Mutating a minibinder against a Colletotrichum Apple domain-containing protein

The target was an Apple domain-containing protein from Colletotrichum.

Target sequence: MVPVTSAALTSPPSSTVVPTKTVCQDNAPTGKPGPGVNHCGVHGLPVGNYFLARFVENSPGRRVTLEGCFQFCASVMNATDGCKSYRFYPERGLNVPRCDLYGSDVAYALNSINNDHPDVWFDLACGSPSDEQWSHLQGMNRLRDLGLLA

Starting binder: HLDLKGYKPEFDIPELPNYSFTALKAVLFIIEQALKVEENLENVKHLLETAEKIYEIVKDKNEKIKKTAERLMKIAKEKIKELEAQQ

Predicted structure:
């Protein structure tokens, strides 16, 4: 019988880390995104704040990809601590991809979770959107069907 | 290394005065990378304008960000002269 884990007194000063909850298209509640969780592959329109930059190509002559969008945000975060989330979406009226970087968590930059929208959002802390755990999300399949995913 | 030629300049970011210093540094970093590869005169002018707005926000508040904005403004102005000379 394992004794009751008692007393949080077992931890070194930095060992008490609250696990970061993660939500995705499958289990994120519709409506205002909750702070304090990672939002990985949720959909909706921006609030209009915290915008840093927009990219339309990974490199000259190559359309931006969802993975490229992650890498842009990761690069800016690594250099400045300043990019926390990103949005990948088809430009309205055109079927061409866009990548927007944000200086805040998804919880503050996304107006309302609505998985009927094509715009997909990731907190940077989700890691690469190419990770197998995200490849089967309904929203990501829709972007693939539109030819917007690598 | 990151190739930012795909950057589409934001022509008006009205919320810049409310940005944290970390966010302003991020925008300046992006401007810096874009200036290395941008060849469109109007895009370079918009990069300069954004750097100038950041300079005005921080000039009395953060010396390091101020100096970064000044450096990028100089680079952008030199690039504008070069591009205008090609016309």
């Amino acid at each position: 019988m394992v004794p009751v884990t008692s007393a949080a007194l077992t931890s070194p000063p930095s060992s008490t880390v609250v696990p970061t909850k993660t939500v995705c298209q499958d289990n994120a509640p519709t409506g205002k995104p909750g702070p304090g969780v990672n939002h990985c592959g949720v959909h909706g329109l921006p609030v209009g704040n915290y915008f840093l930059a927009r990219f339309v190509e990974n490199s000259p002559g190559r359309r931006v990809t969802l993975e490229g969008c992650f890498q842009f945000c990761a690069s800016v975060m690594n250099a400045t601590d300043g990019c926390k989330s990103y949005r990948f979406y088809p430009e309205r009226g055109l079927n061409v991809p866009r990548c927007d970087l944000y200086g805040s968590d998804v919880a503050y930059a996304l107006n309302s979770i609505n998985n009927d929208h094509p715009d997909v959002w990731f907190d940077l802390a989700c890691g690469s959107p190419s990770d197998e755990q995200w490849s089967h999300l309904q929203g990501m399949n829709r972007l693939r069907d539109l030819g917007l995913l690598a | 290394h990151l190739d930012l030629k795909g950057y589409k300049p934001e022509f008006d970011i009205p919320e810049l005065p409310n940005y944290s210093f970390t966010a302003l540094k991020a925008v300046l970093f992006i401007i810096e990378q874009a200036l290395k590869v941008e060849e469109n005169l109007e895009n370079v002018k918009h990069l300069l304008e954004t750097a100038e707005k950041i300079y005005e926000i921080v000039k009395d508040k953060n010396e390091k960000i101020k100096k970064t904005a000044e450096r990028l403004m100089k680079i952008a102005k030199e690039k504008i002269k070069e591009l205008e000379a090609q016309q």

All structures and changes in binding described here were computed predictions, and none was checked by experiment.

The first candidate changed Ala26 to Phe in the binder's second helix, where the alanine rested against target Leu52 and Gly82. It ranked far below the starting design, which remained the incumbent. No reliable bound structure emerged, but the likely problem was an aromatic ring crowding a space that had held only a methyl group.

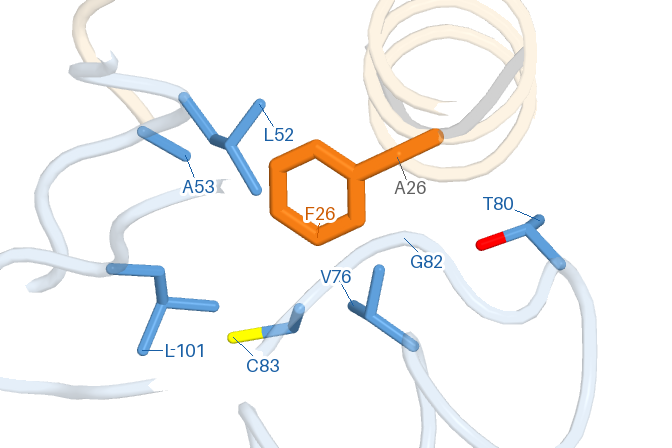
Ala26 to Phe laid onto the earlier pose, with the old side chain gray, the new one orange and target residues, including Leu52, Val76 and Gly82, blue. In every panel, a dashed line is a polar contact in that particular model; the text goes by what most predictions agree on, which may be fewer bonds.

Next came Asp3 to Leu in the binder's N-terminal loop, where the aspartate lay against target Ser59 and Pro60. This candidate scored about level with the incumbent and was not kept. The leucine only grazed target Phe72, suggesting that neither side chain contributed much.

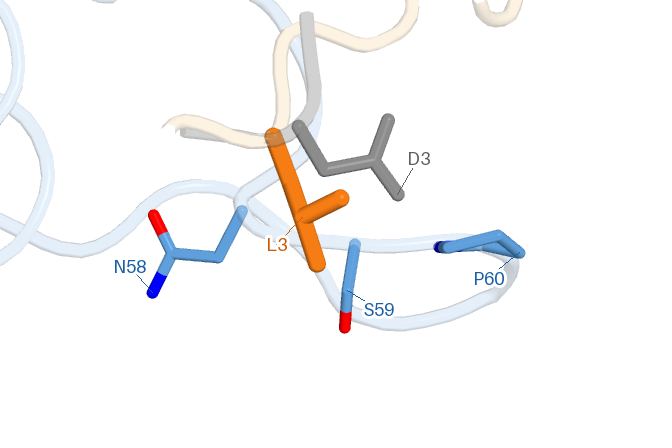
Asp3 to Leu beside target Asn58, Ser59 and Pro60.

Glu10 to Met, in the binder's strand, was paired with Tyr19 to Leu, in the loop before the second helix. Both old residues touched target Phe51, and the tyrosine also hydrogen-bonded to its backbone. The ranking hardly moved, so the incumbent stayed. Met10 lay against target Phe51 and Arg54, while Leu19 gave up the hydrogen bond and met target Tyr50. Binder Ala26 also lost target Leu52. The gains and losses may have roughly cancelled.

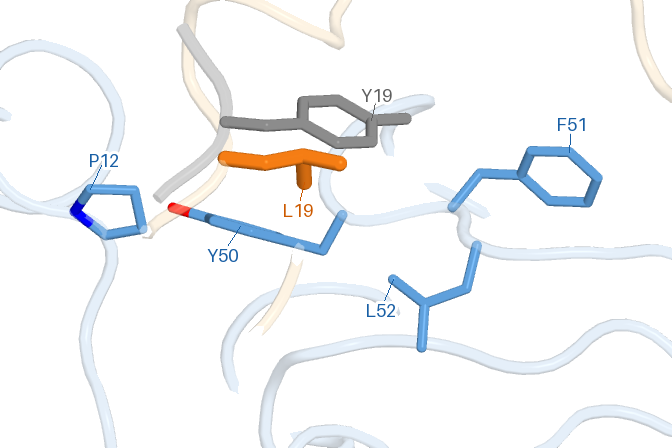
Tyr19 to Leu near target Tyr50, Phe51 and Leu52.

Another candidate changed Ala26 to Val, again replacing the methyl group beside target Leu52 and Gly82. It ranked much lower. The valine kept those neighbors and added target Val76 and Thr80, but the binder shifted, its Tyr7 and Ile30 leaving target Ala53 and its Thr22 leaving target Asp81. In this pose, the branched side chain apparently could not fit without disturbing other contacts.

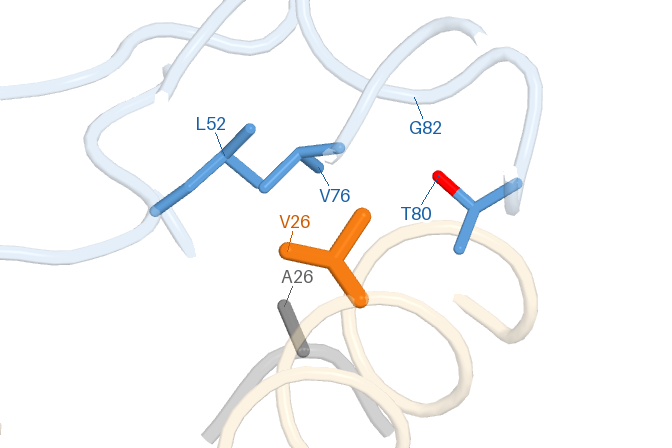
Ala26 to Val among target Leu52, Val76, Thr80 and Gly82.

A turn farther along that helix, Ile30 to Glu replaced a residue nestled against target Ala53 and Val76. The candidate scored far below the incumbent, and its position on the target could not be modelled with confidence. Burying a carboxylate against nonpolar side chains strips away its water without supplying a partner, which probably explained the drop.

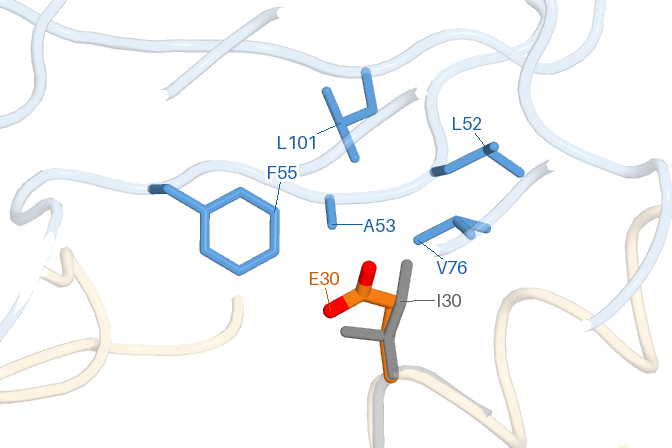
Ile30 to Glu laid onto the earlier pose, near target Ala53, Phe55 and Val76.

Leu4 to Ile came together with Ala23 to Trp. The loop leucine sat against target Phe55 and Phe72, while the alanine, in the second helix, just brushed target Leu52. The pair ranked far worse. Ile4 kept the aromatic neighbors and added target Ser75, and Trp23 met target Phe51 and Leu52 and hydrogen-bonded to the backbone of target Tyr50. However, the pose moved, separating binder Leu2 from target Phe72 and binder Lys5 from target Pro60. The bulky tryptophan may have pushed the binder aside, although neither mutation was tested alone.

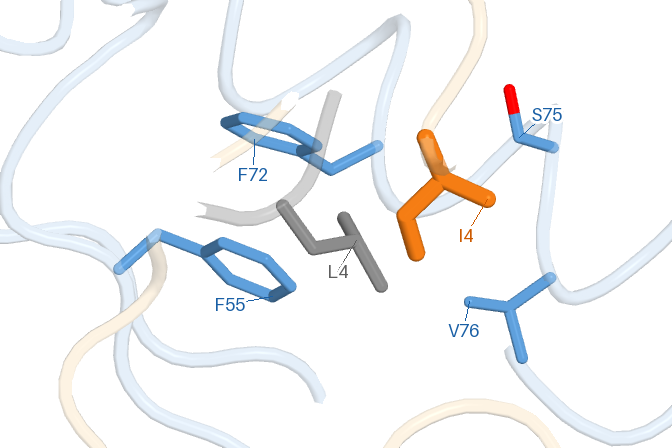
Leu4 to Ile near target Phe55, Phe72 and Ser75, with the old binder laid onto the new pose.

Thr22 to Ala and Phe29 to Ile both fell in the second helix. The threonine touched target Asp81, and the phenylalanine covered target Val76, Ala79 and Thr80. This candidate ranked lower than the incumbent. In a shifted pose, Ala22 still reached Asp81, but Ile29 retained only Thr80. Losing the ring's broad coverage was a plausible cause, though its effect could not be separated from that of the other mutation.

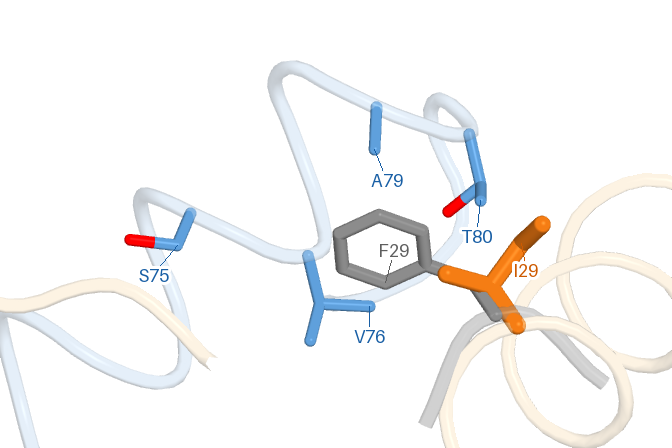
Phe29 to Ile against target Val76, Ala79 and Thr80.

The following candidate combined Glu15 to Leu in the first helix with Lys81 to Ala in the fourth. The glutamate only skimmed target Asn49, and the lysine had no lasting contact with the target. It scored far above the starting design and became the incumbent, carrying both mutations forward. Neither new residue touched the target steadily, yet the pose changed. Binder Tyr7 settled against target Glu57, Ser59 and Pro60, while binder Leu2, Leu4 and Lys5 lost target Phe72, Phe55 and Pro60, respectively. The contacts did not explain the gain, and an indirect effect of either mutation on charge or helix stability was only a possibility.

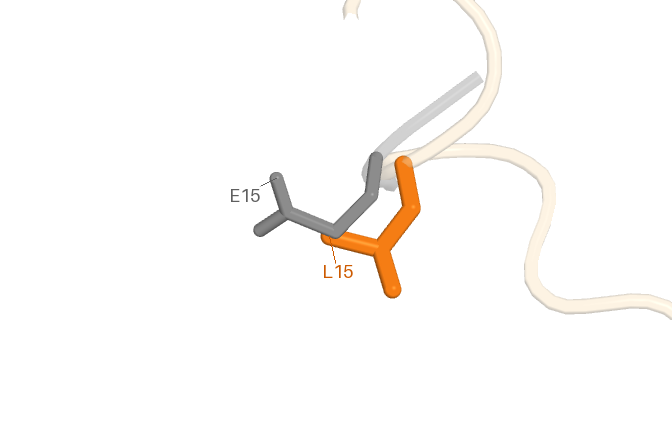
Glu15 to Leu, with the old binder laid onto the new pose and no target residue near enough to draw.

On that background, Tyr7 to Arg and Glu10 to Lys altered the strand. The tyrosine lay along target Glu57, Ser59 and Pro60, and the glutamate shared a backbone hydrogen bond with target Arg54. The result ranked far lower. Arg7 scarcely reached Glu57, while Lys10 touched target Phe51 and Arg54, bringing positive charges close together. The binder shifted, and its Leu4, Pro9 and Asp12 lost contacts. Charge repulsion and the missing aromatic ring could each have contributed.

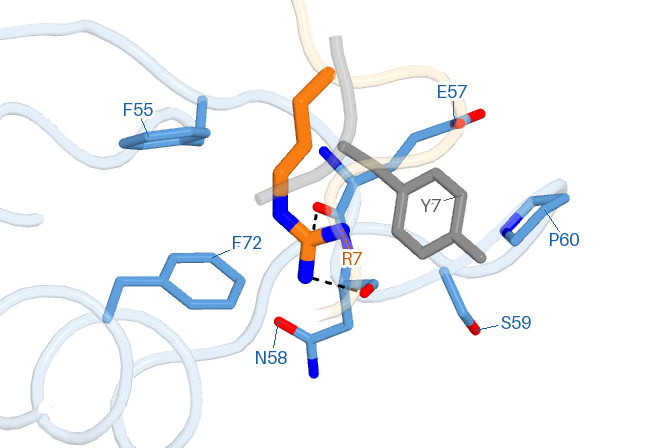
Tyr7 to Arg near target Glu57, Ser59 and Pro60.

Leu2 to Lys, in the N-terminal loop, was tried with Phe21 to Leu, in the second helix. The old residues made only glancing contact with target Gln71 and Thr5, respectively. This pair scored far below the incumbent. Lys2 rested on Gln71, Leu21 had no stable partner on the target, and binder Tyr19 lost target Leu52. These modest differences did not readily account for so large a drop.

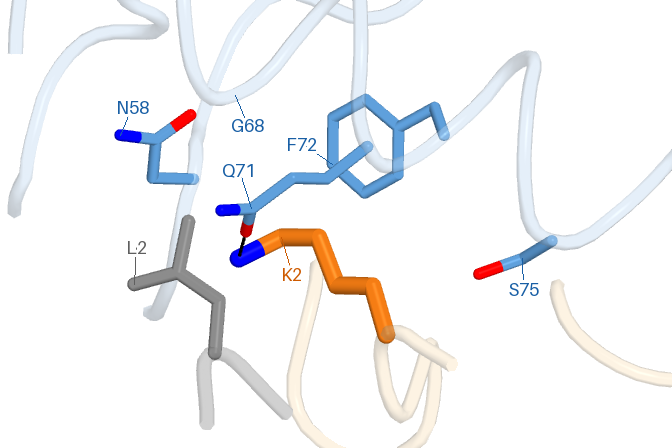
Leu2 to Lys near target Gln71, Phe72 and Ser75, with the old binder laid onto the new pose.

Leu15 to Gln revisited the first helix, where the leucine made no persistent target contact. The candidate ranked higher and took over as the incumbent. Gln15 did not engage the target either, but the binder's N-terminal region rearranged. Its His1 gained a backbone hydrogen bond to target Ser75, its Leu2 and Leu4 regained target Phe72 and Phe55, and its Tyr7 left target Glu57, Ser59 and Pro60. An uncharged polar side chain may have suited this position outside the interface, though the link to those distant changes was unclear.

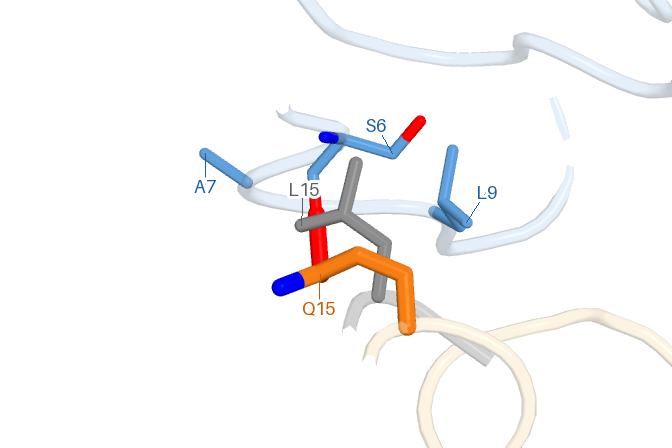
Leu15 to Gln with target Ser6, Ala7 and Leu9.

Gly6 to Ser and Lys8 to Leu followed, where the binder's opening loop entered its strand. The glycine formed backbone hydrogen bonds with target Asn58 and Ser59. The lysine formed one with target Val56 and also leaned on Val56 and Asn58. The candidate ranked about even and was not adopted. Leu8 reproduced the lysine's contacts, suggesting that the charge was dispensable. Ser6 kept the bond to Asn58 and touched target Arg62, while binder His1 and Lys5 lost their hydrogen bonds to the target.

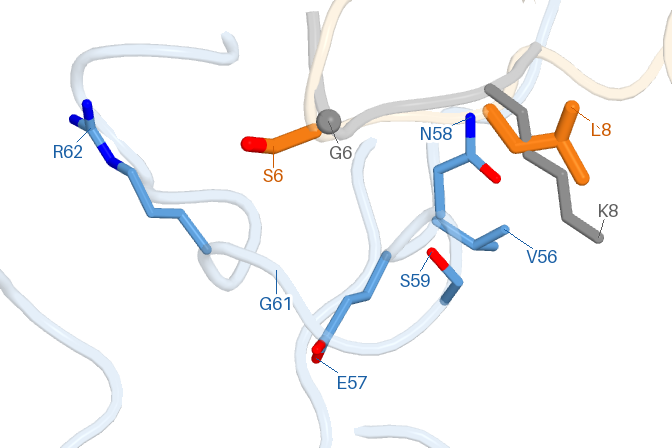
Lys8 to Leu and Gly6 to Ser beside target Val56, Asn58, Ser59 and Arg62.

Lys5 to Phe, in the loop, was combined with Glu10 to Asp, in the strand. The old residues made backbone hydrogen bonds to target Arg62 and Arg54, respectively. Together the mutations ranked much worse than the incumbent. Phe5 spread across target Glu57 through Pro60, but Asp10 lost steady contact, and binder Gly6 switched its backbone pairing from target Asn58 and Ser59 to Val56. The strand appeared to have slipped out of register. Either the new ring or aspartate's poor fit to strand geometry might have driven that.

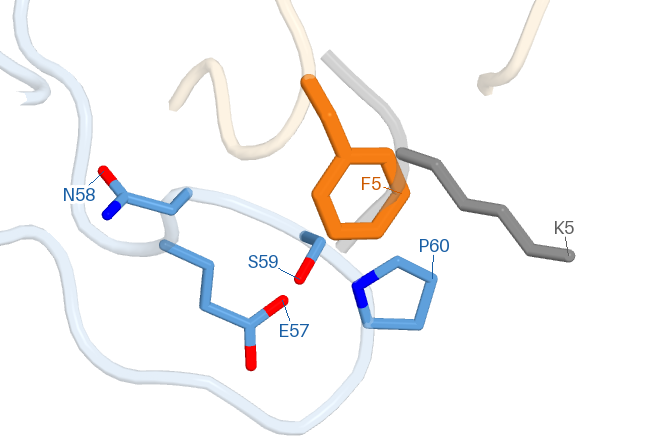
Lys5 to Phe near target Glu57, Asn58, Ser59 and Pro60, with the old binder laid onto the new pose.

Lys8 to Leu then returned alongside Ala26 to Val. In the incumbent, the lysine contacted target Val56 and Asn58, and the alanine touched target Leu52. The ranking was essentially unchanged, and the incumbent stayed. Leu8 again preserved the strand contacts, and Val26 met target Leu52, Val76, Thr80 and Gly82, although binder Asn43 lost its hydrogen bond to target Asn58. Valine had been very costly in the starting design, so the newer pose may have left it more room. Compensation by Leu8 could not be excluded.

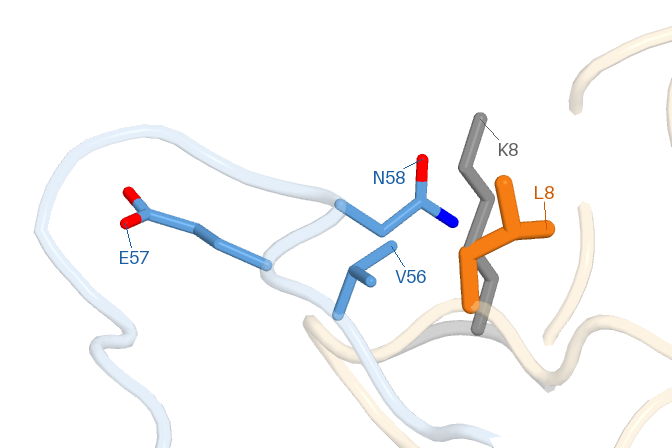
Lys8 to Leu beside target Val56, Glu57 and Asn58.

Tyr19 to Leu was next paired with Ala26 to Gly. Both old residues touched target Leu52, and the tyrosine hydrogen-bonded to the backbone of target Phe51. This candidate scored on a par with the incumbent and was set aside. Leu19 again found target Tyr50, and Gly26 only brushed target Val76 and Thr80. Binder Thr22, Lys25 and Val27 picked up target Asp81, Thr80 and Leu52, respectively, perhaps making up for the smaller side chains.

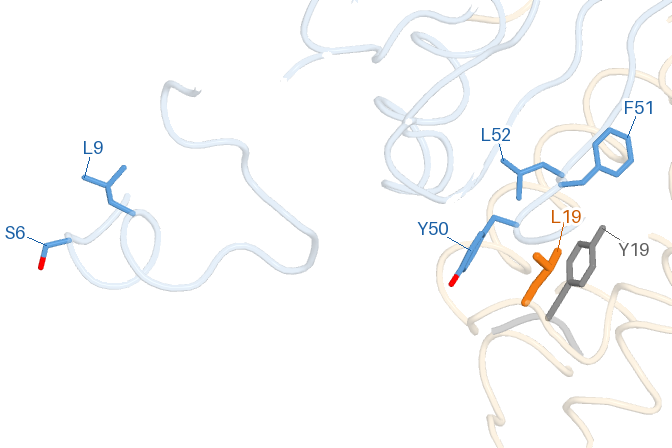
Tyr19 to Leu with target Tyr50, Phe51 and Leu52.

Phe11 to Glu, just past the binder's strand, accompanied Ala26 to Leu. The phenylalanine rested on target Ala53 and the alanine on target Leu52. The candidate ranked far below the incumbent and yielded no trustworthy model of the complex. A charge facing a nonpolar surface and excess bulk at binder position 26 both echoed earlier losses, and either might have been enough.

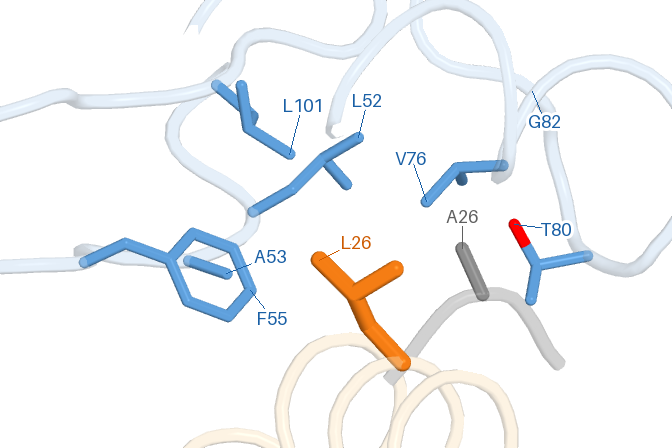
Ala26 to Leu among target Leu52, Ala53, Val76 and Thr80.

Tyr19 to Asp was tried alone, replacing the loop residue that lay against target Leu52 and bonded to the backbone of target Phe51. It ranked much lower. Asp19 held no steady contact, and the binder shifted. Its second helix gained contacts, but its Leu4 left target Phe72, and its Lys5 and Gly6 lost hydrogen bonds to target Arg62 and Asn58. Since leucine had been tolerated here in paired mutations, the likelier cause was trading hydrophobic bulk for a charge, rather than losing the tyrosine's hydrogen bond.

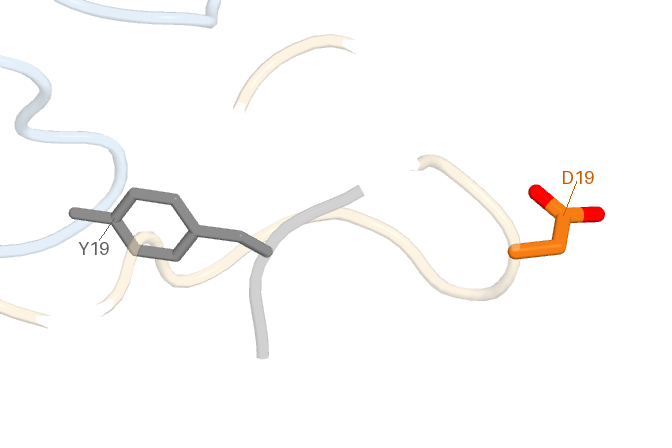
Tyr19 to Asp, with the old binder laid onto the new pose and no target residue near enough to draw.

The best design overall was the incumbent established by Leu15 to Gln: HLDLKGYKPEFDIPQLPNYSFTALKAVLFIIEQALKVEENLENVKHLLETAEKIYEIVKDKNEKIKKTAERLMKIAKEKIAELEAQQ

It differed from the start by Glu15 to Gln and Lys81 to Ala, ranked far higher, and had a confidently predicted interface, although neither changed residue steadily touched the target.

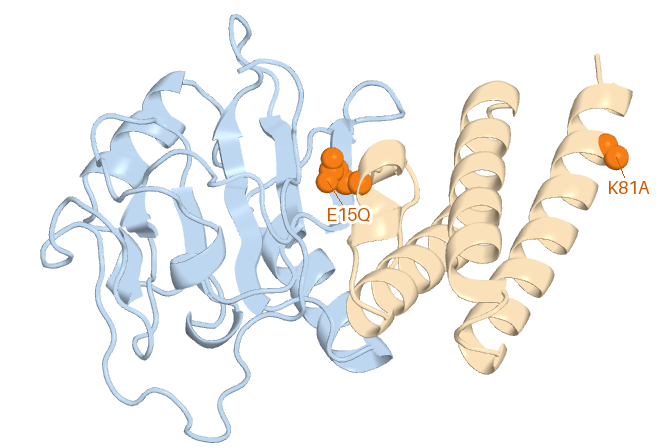
The whole final complex, with the target pale blue, the binder pale orange, and the side chains from Glu15 to Gln and Lys81 to Ala as orange spheres.

Overall, the predictions favored a binder whose Gly6, Lys8 and Glu10 paired through their backbones with the target stretch from Arg54 to Ser59, with either lysine or leucine serving at position 8. Around that pairing they favored nonpolar and aromatic side chains: binder Leu2, Leu4 and Tyr7 around target Phe72, binder Pro9 on target Phe55, and binder Phe11 on target Ala53. Binder position 19 suited tyrosine or leucine near target Tyr50 to Leu52. In the second helix, the preferred pattern was a small residue at 26, a broad ring at 29 over target Val76, Ala79 and Thr80, and an aliphatic residue at 30 against target Phe55 and Val76. Outside the interface, uncharged binder Gln15 and Ala81 ranked best together.

The predictions disfavored acidic residues at binder positions 19 and 30 and large ones at 26, where even valine depended on the background. Less certainly, because the mutations came in pairs, they also disfavored new charges at binder positions 2, 7 and 11, lysine or aspartate at 10, and large rings at 5 and 23. Extra contacts at a mutated residue counted for little when the rest of the modelled interface was disturbed.